# Side-chain choices for an antibody Fv against a Paraburkholderia DUF1488 family protein

Target, a DUF1488 family protein (possibly one domain of it): MDSTFAADVSLSADGKLVLFFISAHNQSVQCSISREALEQHFWLPAGANDARTLKAFADGRQRITAAAERRMLKSSGAPIALNTAEFARQ

Starting Fv: VH: QVQLVQSGAEVKKPGASVKVSCKASGYTFTDSLIHWVRQAPGQGLEWMGYILMSYGIKNYHQNFKDRVTMTRDTSISTAYMELSRLRSDDTAVYYCARVNARDRYHGAMDPWGQGTTVTVSS VL: DIVMSQSPSSLSASVGDRVTITCKSSQSLYVSDLKKNLLAWYQQKPGKSPKLLIYWADKLESGVPDRFSGSGSGTDFTLTISSLQPEDFATYYCQQGRPRPTFGQGTKLEIK

Predicted structure:
């Protein structure tokens, strides 16, 4: 589990997105989650550095990937961008 | 005292692999990014990638993506970098360096390991 | 990759001189949420690992002499040594601290 998860997660050049992939039906779909979504829904402090941002993503991986997978069901294969609105409903 | 201590020098032939270790002490290992940076003789610093120690999240520079593997063993506070299919131009000093998980550093690297010299020659 | 360009590539100076080294990035390093520039300066002596001097472009790392200072914002940055000492013979690197860090090519400072 470490190798696939760990190798495919990165930060965007501006540090505002965590980039990852989900796979289904022999196809990888590129996904992102905004730092703002991590701040509002995944306990990331404002202004947190890269290590803390990646840790917040990893702590929330199950919930984040579930959201991406739900969006994938409606997608035509386009990249999936998760923002604060995605997690607003409890 | 925060320290990163690396494994000793290596001499390899082209086509071989090398695995360099980086043992951390004096801070909470799982809360940091460990970067790997190399320096060929007489050259500047070249970033290779990083690993997040708490979850093993990795990010490799494109030039190394097909040949590098970064791992960690949190039980002994040690990070590893393995470079395969070595070429003569992989001769360099290989450094590990910490980016502190605390918010003030934001990508600044401190401390650095002492470096591991890898020589690739036929 | 963000390209970091240092100048000069080498310079010679005497003990007591004021020395400046410049660093330019291909993209802005300013992060408005932090109000900080993600730029670091390192000193490297022959046979040794790099030593952090300055982070956030202008903050001196603990234990670094106050003759070292950093300035600049956005894409243009300067390292200054106000009164050069014999132990300052080294190569100096700038480094951008965004997620995929890159380094300037280095400035070799030689003491006359």
């Amino acid at each position: 589990m470490d190798s696939t998860f760990a190798a495919d997660v990165s930060l965007s050049a501006d540090g505002k997105l965590v980039l990852f992939f989900i796979s289904a039906h022999n196809q990888s779909v590129q996904c992102s989650i905004s730092r703002e979504a991590l701040e509002q829904h995944f306990w990331l402090p404002a202004g947190a550095n890269d290590a803390r941002t990646l840790k917040a993503f990893a702590d929330g991986r199950q919930r984040i990937t579930a959201a991406a997978e739900r969006r994938m069901l409606k997608s035509s294969g386009a990249p999936i961008a998760l923002n604060t609105a995605e997690f607003a409903r409890q | 005292q925060v320290q990163l201590v690396q494994s000793g020098a290596e001499v390899k032939k082209p086509g071989a692999s090398v695995k360099v270790s980086c043992k951390a002490s004096g801070y909470t290992f799982t809360d940091s990014l460990i970067h790997w940076v190399r320096q060929a003789p007489g050259q500047g610093l070249e970033w290779m990638g990083y690993i997040l120690m708490s979850y093993g999240i990795k990010n490799y520079h494109q030039n190394f993506k097909d040949r590098v593997t970064m791992t960690r063993d949190t039980s002994i506070s040690t990070a590893y970098m393995e470079l395969s299919r070595l070429r003569s131009d992989d001769t360099a000093v290989y450094y590990c360096a910490r980016v502190n998980a605390r918010d003030r550093y934001h990508g600044a690297m401190d401390p650095w390991g002492q470096g591991t010299t890898v020589t690739v020659s036929s | 990759d963000i390209v970091m360009s240092q100048s000069p590539s080498s310079l010679s100076a005497s003990v007591g001189d004021r020395v400046t080294i410049t660093c330019k990035s291909s993209q802005s390093l300013y992060v408005s949420d932090l109000k900080k520039n993600l730029l670091a300066w390192y000193q490297q002596k022959p046979g040794k690992s790099p030593k952090l001097l300055i982070y956030w472009a202008d903050k001196l790392e603990s234990g670094v002499p106050d003759r070292f200072s950093g300035s600049g914002s956005g894409t243009d940055f300067t390292l200054t040594i106000s009164s050069l000492q014999p132990e300052d013979f080294a190569t100096y690197y700038c480094q951008q601290g965004r997620p995929r860090p890159t380094f300037g090519q280095g400035t070799k400072l030689e003491i006359k």

In the starting model, heavy CDR-H1 and CDR-H2 lie against the target helix carrying D50, A51, L54, A58 and D59. CDR-H3 holds the preceding loop at target G47, A48 and N49. A stretch near the target's N terminus meets CDR-H2 at V9 and CDR-L3 at L11, D14 and G15.

All structures and effects here come from a computed prediction of the interface, not from measurement. Binder residues are labeled heavy or light and numbered sequentially along each chain. Each candidate is made from the best design so far and compared with it.

## The heavy loops and target N49

The first candidate is heavy K58Y/A101L. Heavy K58 grazes target A6, A7 and V9, while heavy A101 grazes target N49, A51 and R52. The pair is computed to be strongly unfavorable and is dropped. The model finds no reliable pose; added bulk may be responsible, at either position.

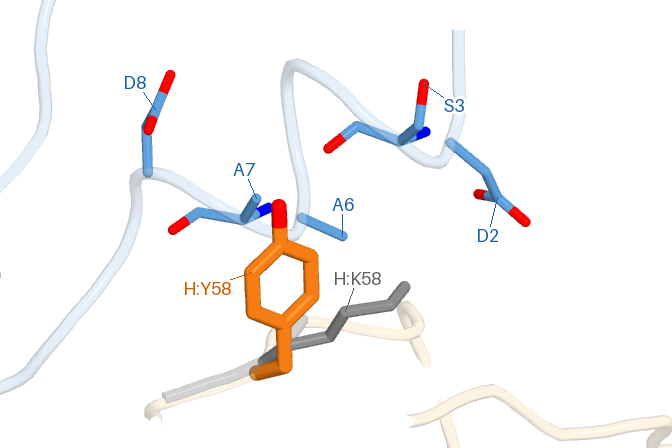
Heavy K58Y laid onto the earlier pose near target A6, A7 and D8, with the old side chain gray, the new one orange and target residues blue. Here and below, any dashes link polar atoms that lie close in one sampled model; the text goes by what most predictions agree on, which may be fewer bonds.

Heavy N100D/R102D changes two residues that make backbone hydrogen bonds to target N49. This is computed to be favorable, and both aspartates carry forward. The same bonds persist, so the contacts do not explain the gain. A more negative loop may suit the surface near target R52, but neither change is tested alone.

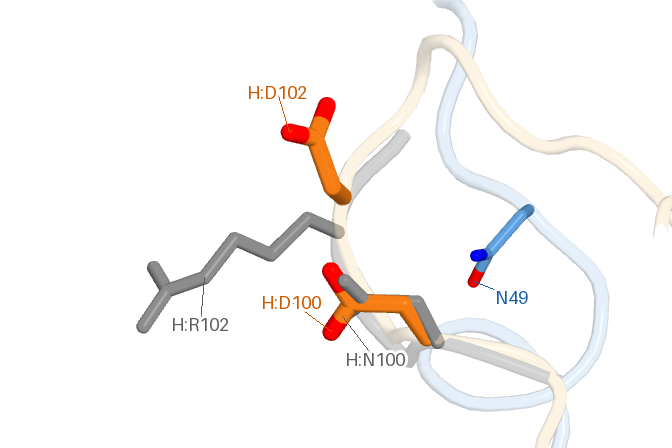
Heavy N100D/R102D beside target N49.

Heavy R104V replaces an arginine with no consistent target contact. The computed effect is favorable, so the valine stays. It has no consistent contact at this stage either, but heavy L33 gains packing on target L54, and heavy A101 on target A51. A backbone bond to target N49 shifts from heavy D102 to D103, and heavy I57 leaves target L54. The benefit looks indirect, perhaps a resettling of the loop.

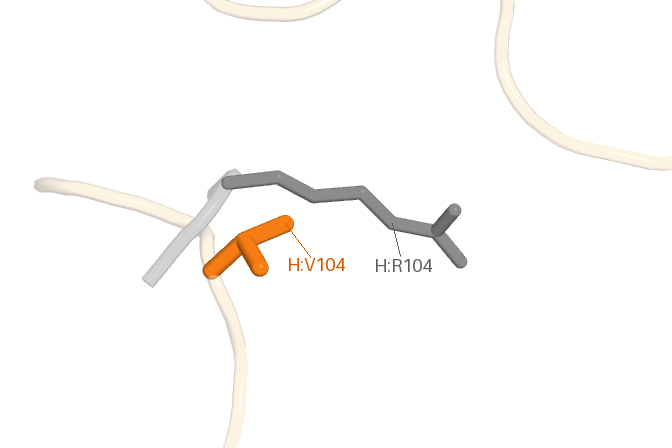
Heavy R104V, with no target residue close enough to draw.

## The hydrophobic surface at target V9, L11 and L54

Light P99L changes a proline resting on target L11. It is computed to be strongly unfavorable, and the proline remains. No dependable complex emerges, suggesting that the ring shapes CDR-L3 in a way leucine cannot.

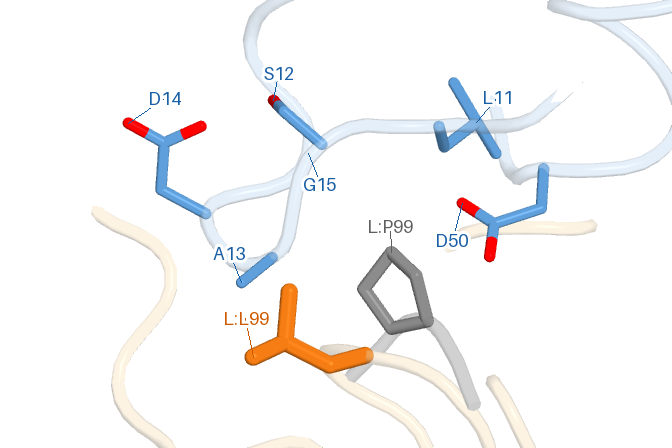
Light P99L laid onto the earlier pose near target L11, D14 and G15.

Heavy Y50K replaces a ring that packs against target L54. The result is computed to be unfavorable and is set aside. The lysine only brushes target D50. Heavy N59 gains a bond to the target V9 backbone and heavy Y105 trades a bond for packing, while heavy H106 loses contacts with target G47 and N49. A charged side chain is probably poor cover for a leucine.

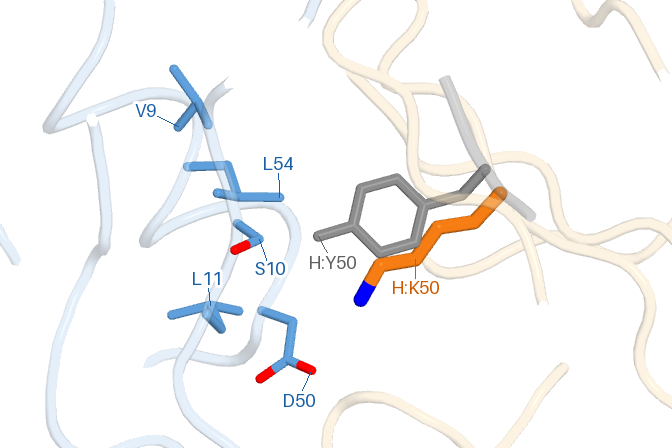
Heavy Y50K with target V9, D50 and L54.

Heavy I57L alters a residue nestled among target F5, V9 and A58. The swap is computed to be strongly unfavorable, so isoleucine stays. Leucine still packs, now against target A6, V9 and L54. Since the two are similarly hydrophobic, the position of the branch likely matters.

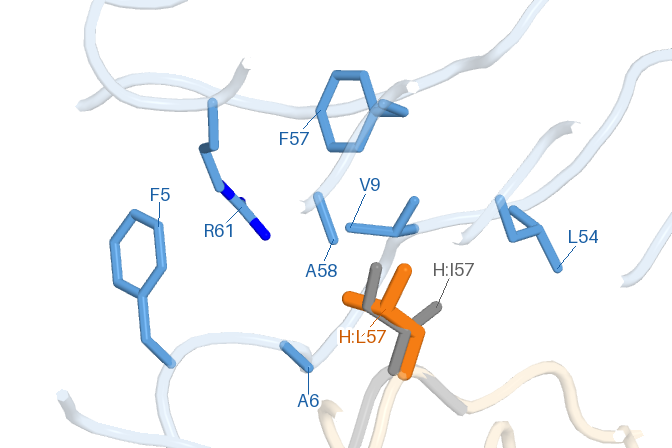
Heavy I57L among target F5, A6, V9, L54 and A58.

## The CDR-H3 base, the first CDR loops and the CDR-H2 edge

Heavy G107H adds a side chain where glycine has no stable target contact. It is computed to be favorable and joins the best design so far. The histidine only skims target N49, but heavy D31 gains a salt bridge to target K55, heavy N59 bonds to target D8, and heavy I57 returns to target L54. Some CDR-H3 contacts disappear, so the gain may reflect a shift in overall seating.

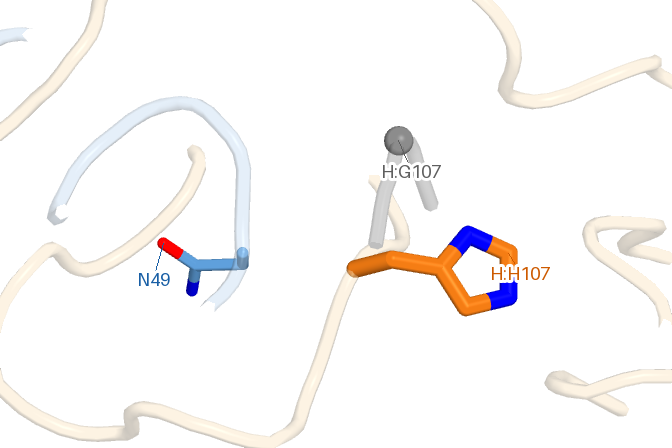
Heavy G107H near target N49, with the old binder laid onto the new pose.

Next comes heavy L33F/K58Y. Heavy L33 sits against target A51 and L54, and heavy K58 pairs backbone to backbone with target A7 and V9. The combination is computed to be strongly unfavorable and is discarded. The model cannot place it reliably. Both candidates containing heavy K58Y lose their pose, which makes it a suspect, though phenylalanine could also crowd the helix.

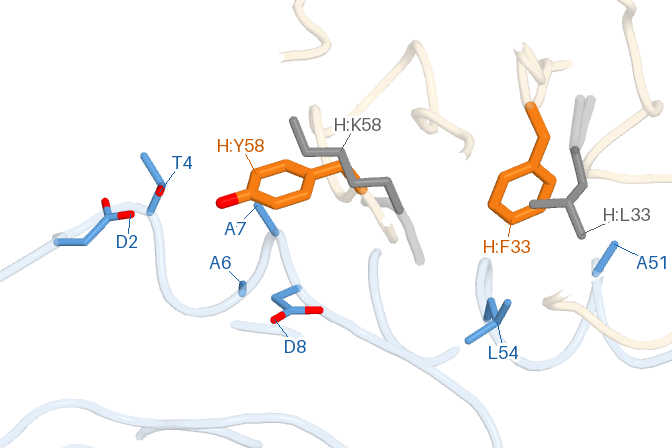
Heavy L33F/K58Y with target A6, A7, A51 and L54.

Heavy K58R changes the same backbone-pairing lysine, together with light V31N, where valine has no regular target contact. This candidate is computed to be favorable, and both changes are kept. Arginine preserves the pairing and adds packing on target A7, while light N31 just reaches target G47. Elsewhere, heavy Y55 meets target R61, heavy V99 meets target N49, and light D33 meets target A46. Broader packing may explain the gain, but the credit cannot be divided.

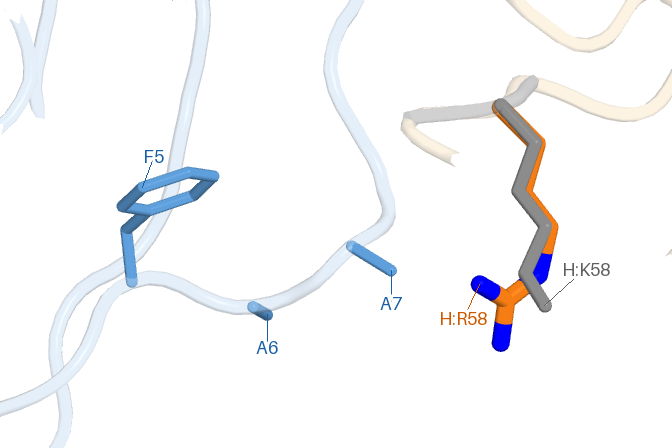
Heavy K58R beside target F5, A6 and A7.

## Around the target loop from P45 to N49

Heavy V99E/V104P replaces two valines. Heavy V99 lies against target N49 and A51. Heavy V104 by now packs against target P45, A48 and R52 and bonds to target N49 through its backbone. The computed effect is strongly unfavorable, and both valines remain. There is no trustworthy pose. Proline lacks a backbone NH and glutamate brings charge into a packed spot, so either could be responsible.

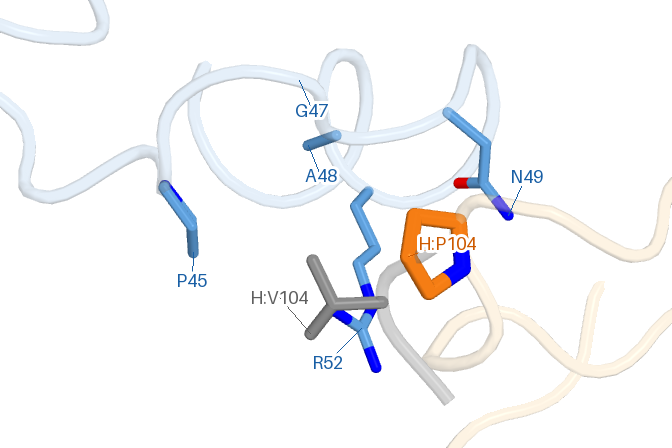
Heavy V104P with target P45, A48, N49 and R52.

Heavy V104H changes only the valine against target P45, A48 and R52. It is computed to be strongly unfavorable and is not kept. Histidine retains the backbone bonds and most of the packing but loses target A48. With arginine also ranking below valine, a compact nonpolar side chain appears to fit best.

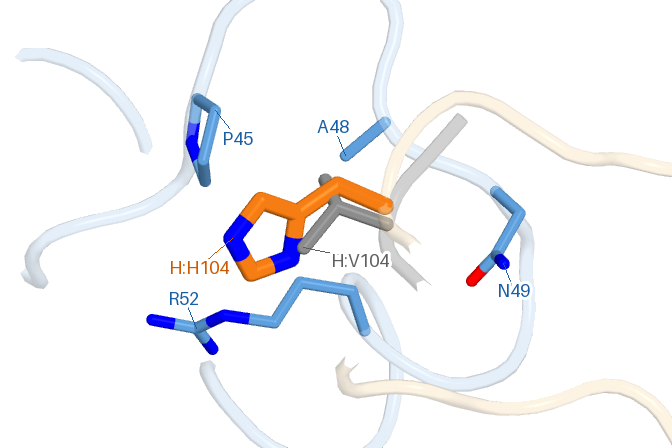
Heavy V104H with target P45, A48, N49 and R52.

Light G97Q replaces a glycine in marginal contact with target D50. It is computed to be about neutral, so glycine stays. Heavy H107 gains contacts with target G47 and N49, while heavy Y105 loses target A48. The glutamine itself finds no lasting partner, which may be why it matters little.

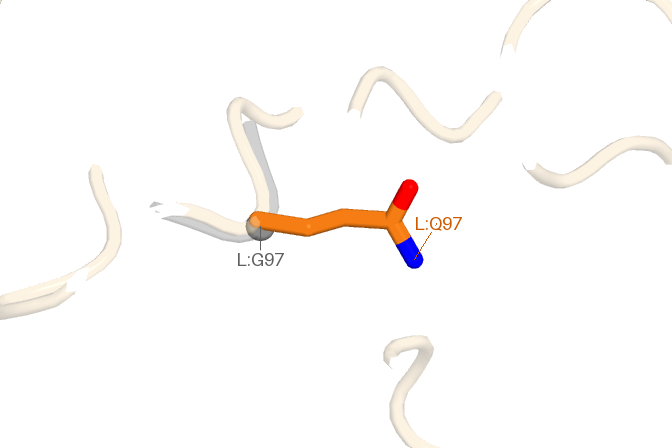
Light G97Q, with no target residue near enough to show.

Heavy H107N comes with light R98H. The original histidine skims target N49, and the arginine brushes target A13, D14 and D50. Together they are computed to be unfavorable, and neither is retained. Heavy N107 bonds to target D50, and light H98 grazes only target A13. Heavy L33, Y50 and Y55 lose contacts with target L54, V9 and R61, respectively, which probably outweighs the new bond.

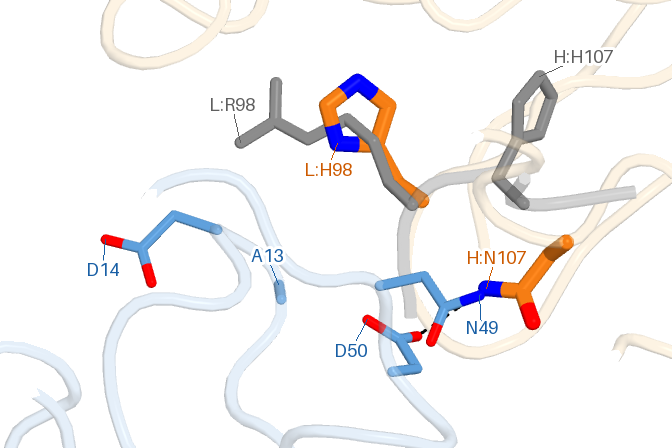
Heavy H107N and light R98H with target A13, D14, N49 and D50.

Heavy Y105D is paired with light D33N. The tyrosine covers target P45, G47 and A48, while light D33 rests on target A46 and G47, near the like charge of target E39. The pair is computed to be strongly unfavorable and is dropped. Heavy D105 has no stable contact, light N33 moves to target R35, and heavy L52 and I57 leave target L54. Losing the aromatic cover is a plausible cause, though it is not isolated.

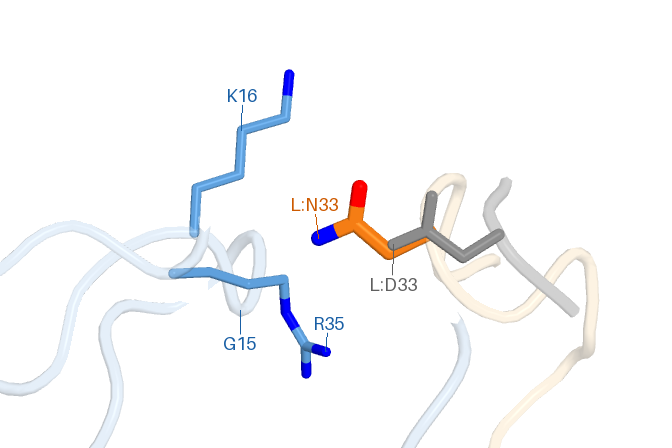
Light D33N near target G15, K16 and R35, with the old binder laid onto the new pose.

## CDR-H2 at target D59 and D8

Heavy Y55R replaces a tyrosine that lies across target A58, D59 and R61 and hydrogen bonds to that aspartate. The change is computed to be strongly unfavorable, so tyrosine stays. No convincing pose results. Arginine could in principle pair with target D59, but it probably sacrifices ring packing and may be repelled by target K55 and R61.

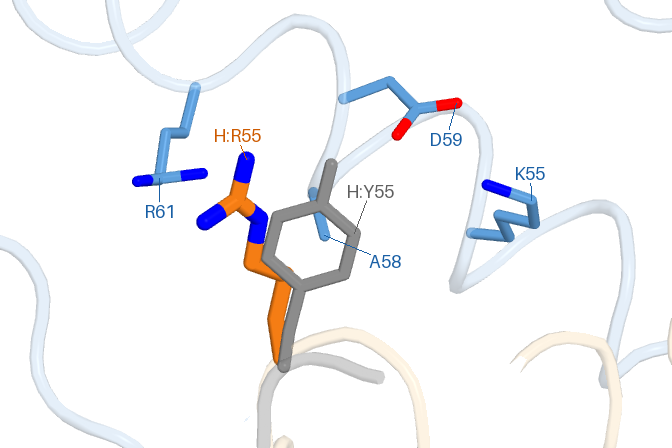
Heavy Y55R laid onto the earlier pose near target K55, A58, D59 and R61.

In heavy N59D/D103R, the original asparagine bonds to target D8 and packs against target S10, and the original aspartate makes a backbone bond to target N49. The outcome is computed to be strongly unfavorable, and neither change carries forward. Heavy R103 keeps its bond, but heavy D59 merely grazes target S10, and heavy L33, Y50 and Y55 lose contacts. Repulsion from target D8 is a likely factor, although the charge reversal in CDR-H3 may contribute.

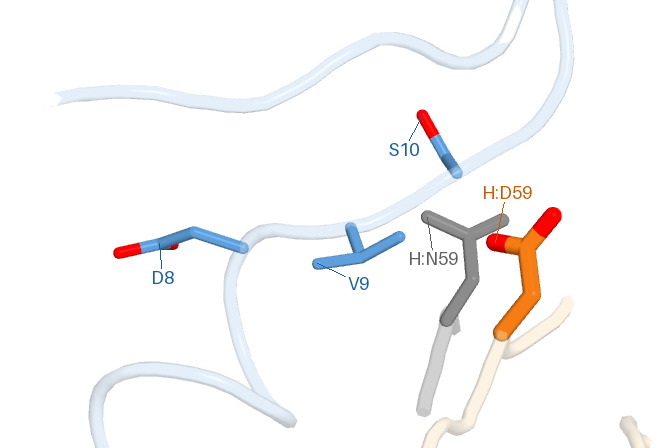
Heavy N59D beside target D8, V9 and S10.

## The interface as a whole

The best design overall carries heavy K58R/N100D/R102D/R104V/G107H and light V31N. It is computed to be far more favorable than the start, with a confidently predicted interface.

Its sequence: VH: QVQLVQSGAEVKKPGASVKVSCKASGYTFTDSLIHWVRQAPGQGLEWMGYILMSYGIRNYHQNFKDRVTMTRDTSISTAYMELSRLRSDDTAVYYCARVDADDVYHHAMDPWGQGTTVTVSS VL: DIVMSQSPSSLSASVGDRVTITCKSSQSLYNSDLKKNLLAWYQQKPGKSPKLLIYWADKLESGVPDRFSGSGSGTDFTLTISSLQPEDFATYYCQQGRPRPTFGQGTKLEIK

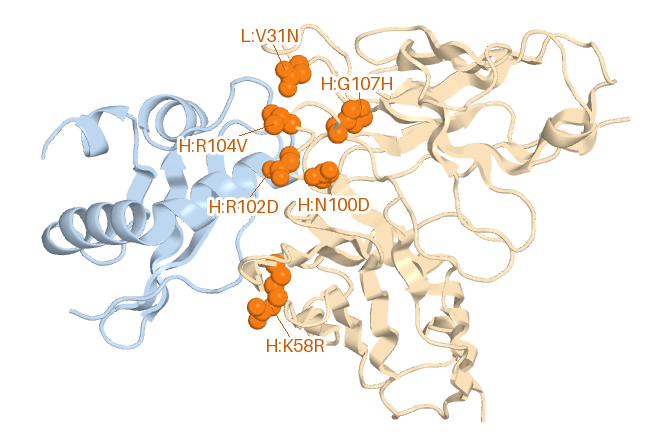
The whole final complex, with the target pale blue, the binder pale orange and side chains that differ from the start as orange spheres.

The predictions favor hydrophobic cover for the target helix, especially L54, from heavy L33, Y50, L52 and a beta-branched I57, with heavy Y55 bonding to target D59. Along the target's N-terminal stretch, they favor backbone pairing at heavy 58 (arginine in the best design), a neutral heavy N59 facing target D8, and light P99 against target L11. CDR-H3 does best holding target N49 through backbone bonds, with a compact heavy V104, an aromatic Y105 and histidine at 107.

The models argue against positive residues at heavy 50 and 55, leucine at heavy 57 or light 99, and large polar side chains at heavy 104. On the weaker evidence of paired changes, they also disfavor tyrosine at heavy 58 and acidic residues at heavy 59, 99 and 105.